Client: My target is coatomer subunit epsilon: MFLYRAYIAQRKYGVVLDDINPGAAPELQAVRMLAKYLSSEDQRYATIAEMEKKMAKSVDINNRTFLLMAASMYLYEQNTDSALRTLHQGECLECMAMSIQIFLKLDRLDLARKELKKMHEQDEDATLTQLSTAWVNLAMGGDKLQDAYYIFQEMADK

My starting minibinder is: SRRARPLFIRLVISIIRSLRRRLRRIRRRSDSDSDSDRRRRERRRIKRRIEALIDILFFLLIFFEDGDDFIEEAADEFDEAIIAYIALI

How does it sit?

Consultant: The structures and every gain or loss in binding are computed, with no measurement to confirm them. The binder's first helix lays Phe8, Leu11 and Ile15 along a hydrophobic stretch of the target that includes Trp135, Leu138 and Phe152. Its second helix brings Phe58, Phe59 and Phe63 against target Ile8, Met98 and Leu75, respectively, while Asp55 forms a salt bridge with target Arg5. The third helix covers target Leu3, Ala6 and Ala9.

Client: What happens in the first round, with binder Arg22 to Gln and Glu51 to Ser?

Consultant: The pair is predicted to impair binding. Arg22 originally hydrogen-bonds to the backbone of target Asp157, and Glu51 rests against target Phe2. The variant cannot be placed reliably, so its contacts offer no explanation. The starting sequence remains the working design.

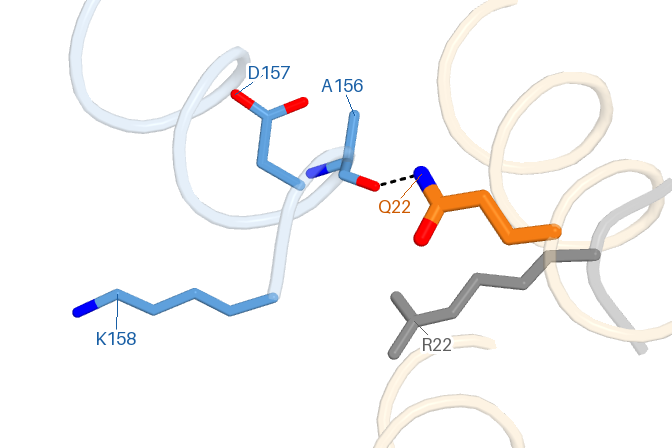
Binder Arg22 to Gln near target Asp157 and Lys158, with the old side chain gray, the new one orange and target residues blue. The close-ups each come from a single predicted structure, whose polar contacts are dashed; the text follows the consensus of the predictions, so the two can differ.

Client: What about Phe8 to Gln with Phe64 to Ala?

Consultant: That design is predicted to bind worse. Phe8 touches target Trp135, Leu138 and Phe152, whereas polar Gln keeps only Trp135. In the binder's loop, Ala64 loses the contacts Phe made with target Gln101, Ile102 and Lys105. Either lost ring could be responsible.

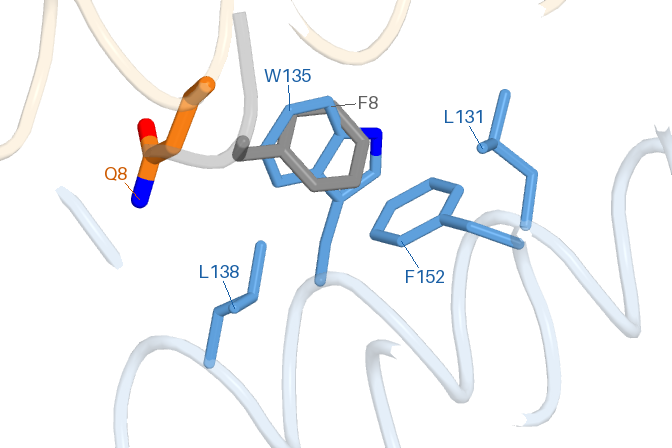
Binder Phe8 to Gln beside target Trp135, Leu138 and Phe152.

Client: And Ile15 to Val with Asp55 to His?

Consultant: These are expected to enhance affinity greatly, and both enter the working design. The smaller Val still reaches target Phe152, Met155 and Ala156. His55 gives up the salt bridge to target Arg5 and lies against target Glu94. Removing a negative charge near that glutamate may help, but neither replacement can be credited alone.

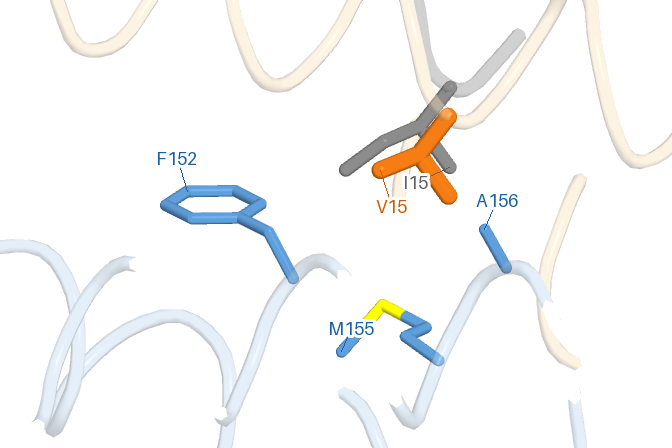
Binder Ile15 to Val beside target Phe152, Met155 and Ala156.

Client: How do Phe8 to Ile and Arg49 to Trp fare?

Consultant: The modelled interface deteriorates sharply. The replacements remove the ring beside target Trp135 and Phe152, and the arginine that hydrogen-bonds to the backbone of target Met155 and Lys158. No trustworthy arrangement emerges for this variant, so what the new side chains touch is unknown.

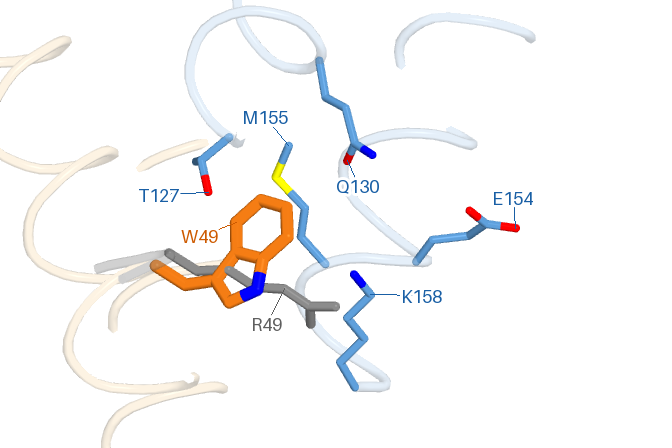
Binder Arg49 to Trp near target Thr127, Met155 and Lys158.

Client: What follows from Leu11 to Asp and Tyr85 to Ala?

Consultant: The binder is predicted to bind far more weakly. Asp11 stays against target Tyr149 and Phe152, as Leu does, but burying a carboxylate beside aromatic rings is probably costly. Position 85 has no steady target contact before or after, although losing Tyr might affect the binder's own fold.

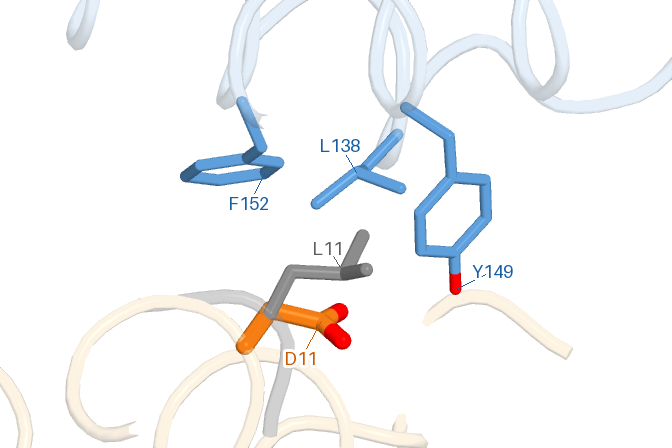
Binder Leu11 to Asp beside target Tyr149 and Phe152.

Client: And Leu11 to Phe with Arg22 to Gln?

Consultant: The modelled interface improves, and both replacements are carried forward. Phe11 keeps target Tyr149 and Phe152 and adds Leu138, suggesting that a larger hydrophobic side chain fills this patch better. Gln22 loses Arg's hydrogen bonds to the target backbone and only grazes the surface, while binder Ser18 gains one to the backbone of target Ala156. Phe11 is a plausible contributor, though its effect is not isolated.

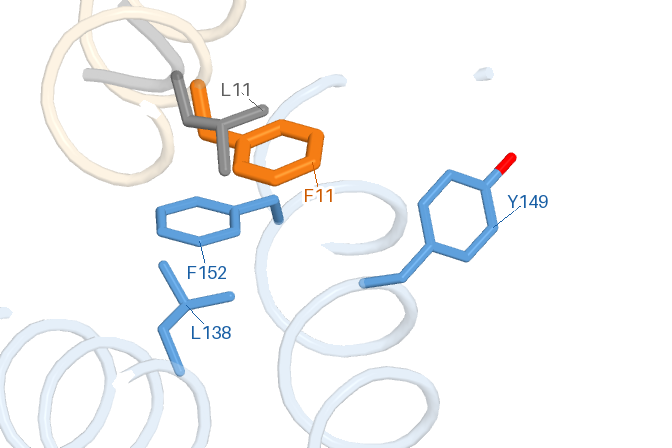
Binder Leu11 to Phe beside target Leu138, Tyr149 and Phe152.

Client: What does the round with Phe8 to Ile and Phe64 to Trp give?

Consultant: It is expected to reduce affinity substantially. Ile8 retains target Trp135 and Leu138 but misses Phe152, so being hydrophobic may not suffice without the ring's reach. Neither Phe nor Trp at position 64 makes lasting contact with the target here.

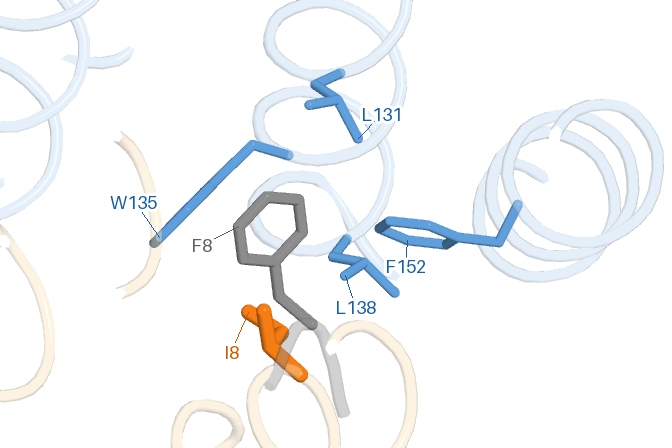
Binder Phe8 to Ile beside target Trp135, Leu138 and Phe152.

Client: How about Phe58 to Leu with Leu60 to Met?

Consultant: This variant is predicted to bind much worse. Phe58 sits among target Arg5, Ile8 and Met69; Leu touches target Arg5 and Ala6, leaving both larger hydrophobic partners. Met60 meets target Trp135 just as Leu does, so the contacts point more toward position 58.

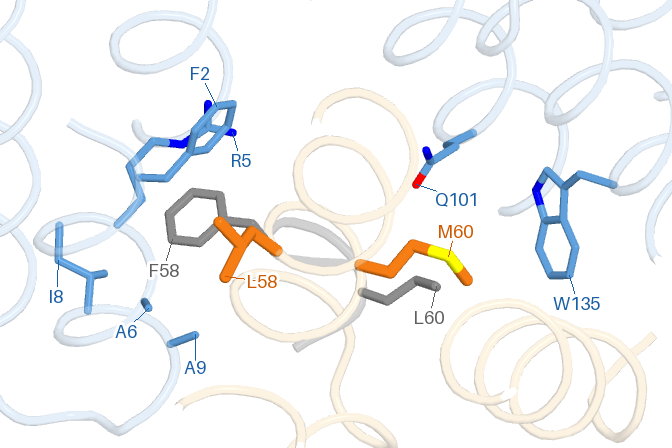
Binder Phe58 to Leu and Leu60 to Met, with target Arg5, Ile8 and Trp135.

Client: And binder Arg5 to Lys with Leu60 to Glu?

Consultant: Predicted binding is essentially unchanged, so the working design stays. Lys5 settles against target Trp135, which Arg only brushes. Glu60 keeps the contact with that tryptophan and adds a hydrogen bond to target Gln101. Having a polar partner may offset the cost of placing a charge there.

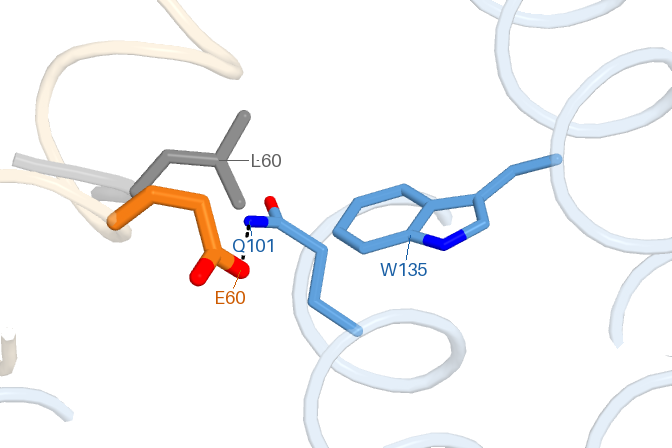
Binder Leu60 to Glu beside target Gln101 and Trp135.

Client: What comes of Phe8 to Glu and Phe59 to Leu?

Consultant: Together they are predicted to impair binding severely. Glu8 loses target Phe152 and puts a charge beside Trp135 and Leu138. Leu59 keeps target Met98 but trades Leu68 for Ala97 and Gln101. Binder Ala4 and Phe11 also lose target Leu138, suggesting that the first helix sits less snugly.

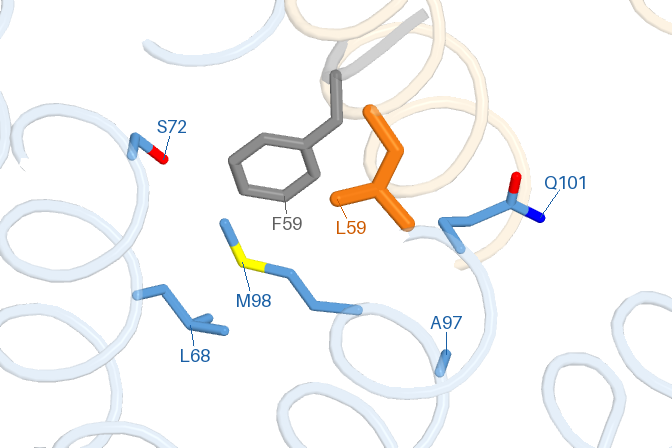
Binder Phe59 to Leu among target Leu68, Ala97, Met98 and Gln101.

Client: What about Ala52 to Ser with Glu65 to Asp?

Consultant: Affinity is expected to fall steeply. Ser52 touches target Thr127 and Leu128, as Ala does, and loop position 65 has no stable target contact either way, so these contacts do not explain the drop. A hydroxyl may fit poorly at position 52; nearby, binder His55 loses target Leu128 and its hydrogen bond to the backbone of target Glu94.

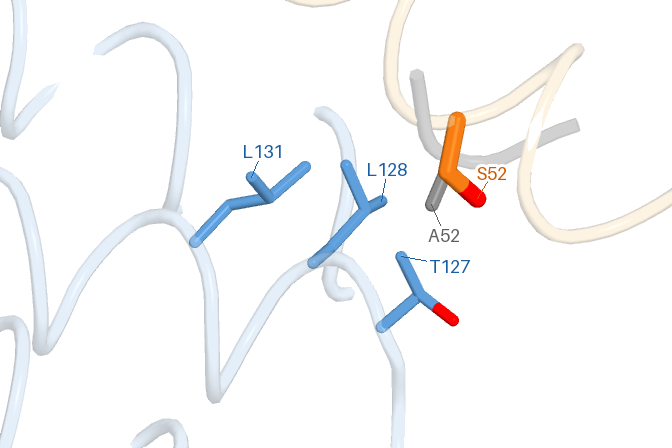
Binder Ala52 to Ser beside target Thr127 and Leu128.

Client: And Phe8 to Gln with Phe63 to Leu?

Consultant: The modelled interface deteriorates greatly, and the binder shifts on the target. Gln8 again holds only target Trp135. Leu63 leaves target Ser72 and Tyr76 for Leu75, Gln101 and Lys105, with a backbone hydrogen bond to that lysine. These new contacts apparently cannot make up for the missing rings.

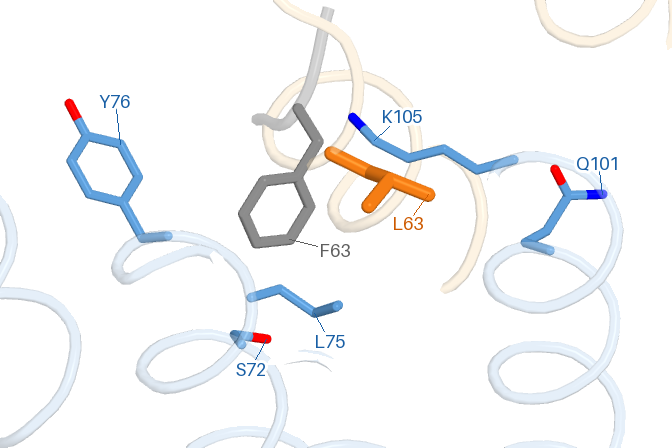
Binder Phe63 to Leu among target Ser72, Leu75, Tyr76 and Lys105.

Client: How does binder Arg5 to Ile do alongside Phe58 to Leu?

Consultant: The result is predicted to bind much more weakly. Binder position 5 only skims target Trp135 with either side chain. Leu58 keeps target Arg5 but again loses target Ile8 and Met69. The same loss alongside a different replacement strengthens the inference that this site prefers Phe.

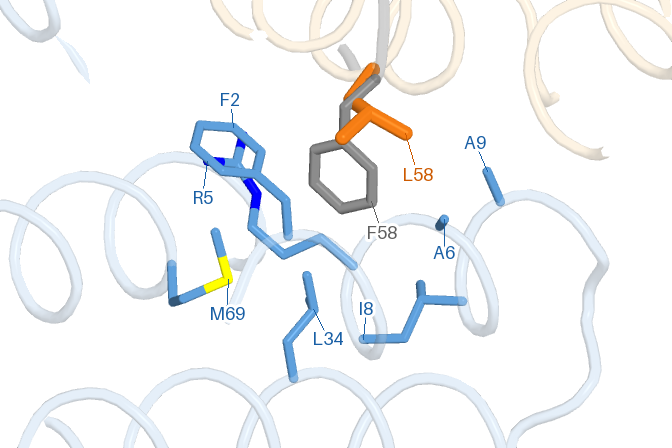
Binder Phe58 to Leu among target Arg5, Ile8 and Met69.

Client: What happens with Phe59 to Ala and Leu60 to Val?

Consultant: They are expected to reduce affinity sharply. Ala59 gives up the ring's contacts with target Leu68 and Met98 and scarcely reaches Gln101, while Val60 still meets target Trp135. Binder Phe63 picks up target Met98, but probably cannot fill the space left behind.

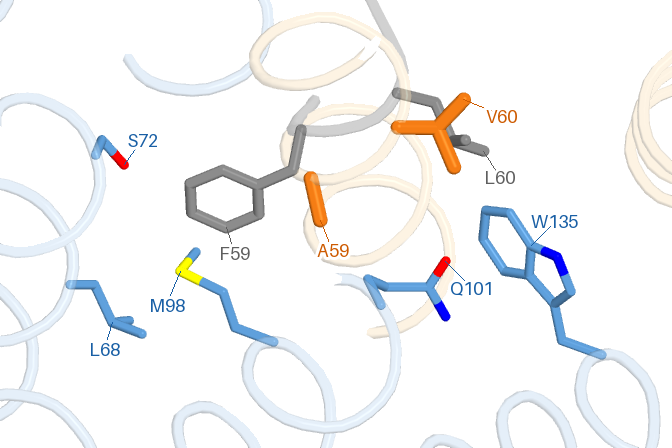
Binder Phe59 to Ala and Leu60 to Val, with target Leu68, Met98 and Trp135.

Client: And Val15 to Ala with Leu60 to Met?

Consultant: That pair is predicted to bind far worse. Val15 nestles against target Phe152, Met155 and Ala156, whereas Ala loses Met155 and only brushes the others. Met60 preserves the contact with target Trp135. Ala may simply be too small, though Met60 appears in both this and an earlier unfavorable round and could share the blame.

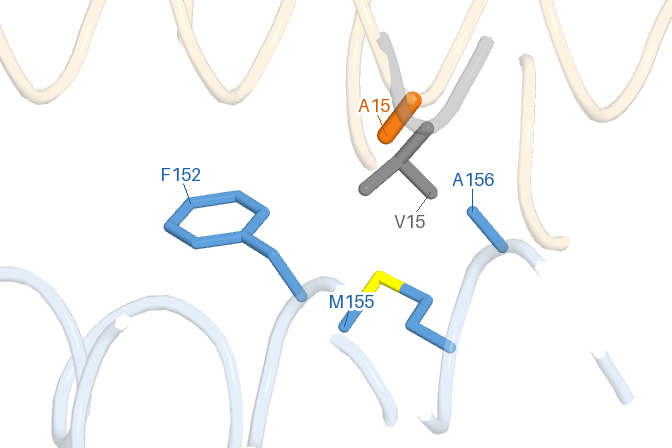
Binder Val15 to Ala beside target Phe152, Met155 and Ala156.

Client: What about Ser18 to Ala with Arg49 to Gln?

Consultant: This round is predicted to impair binding. Ala18 still touches target Ala156 but has no hydroxyl to hydrogen-bond to its backbone. Gln49 keeps Arg's contact with target Thr127. The lost hydrogen bond is a likely cause, although removing the positive charge may also matter.

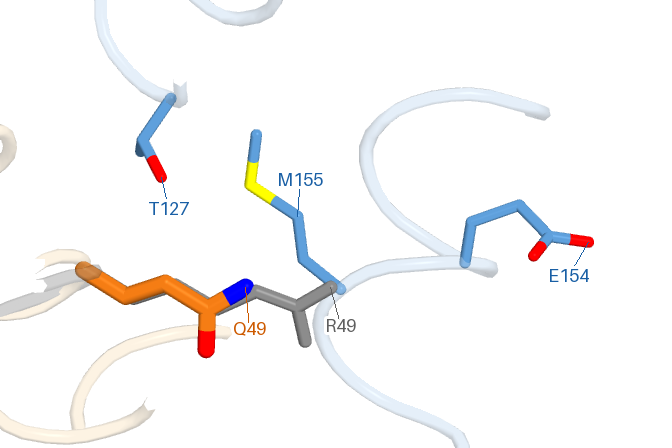
Binder Arg49 to Gln near target Thr127, Glu154 and Met155.

Client: Which design comes out best overall?

Consultant: The one carrying Leu11 to Phe, Ile15 to Val, Arg22 to Gln and Asp55 to His. It is predicted to bind far more tightly than the start, with a confidently modelled interface. Its sequence is: SRRARPLFIRFVISVIRSLRRQLRRIRRRSDSDSDSDRRRRERRRIKRRIEALIHILFFLLIFFEDGDDFIEEAADEFDEAIIAYIALI

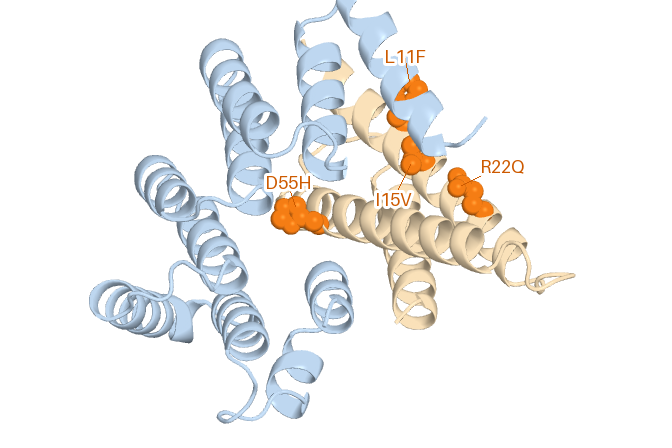
The final complex, with the target pale blue, the binder pale orange and side chains that differ from the start as orange spheres.

Client: So what does this target want from a binder?

Consultant: The predictions favor well-fitted hydrophobic side chains on the first two helices, bearing in mind that every replacement comes paired with another. On the first helix, that means Phe8 and Phe11 over the target patch of Trp135, Leu138, Tyr149 and Phe152, Val15 against target Met155, and Ser18 hydrogen-bonding to the target backbone. On the second, they favor a small Ala52, His55 beside target Glu94, and aromatic rings at positions 58, 59 and 63, facing target Met69, Met98 and Tyr76, respectively.

They argue against polar or aliphatic substitutes for binder Phe8, a negative charge at position 11, Ala at 15, Ser at 52 and smaller side chains in place of the second helix's contacting rings. Polarity looks most acceptable where it finds a partner, as binder Glu60 does in target Gln101.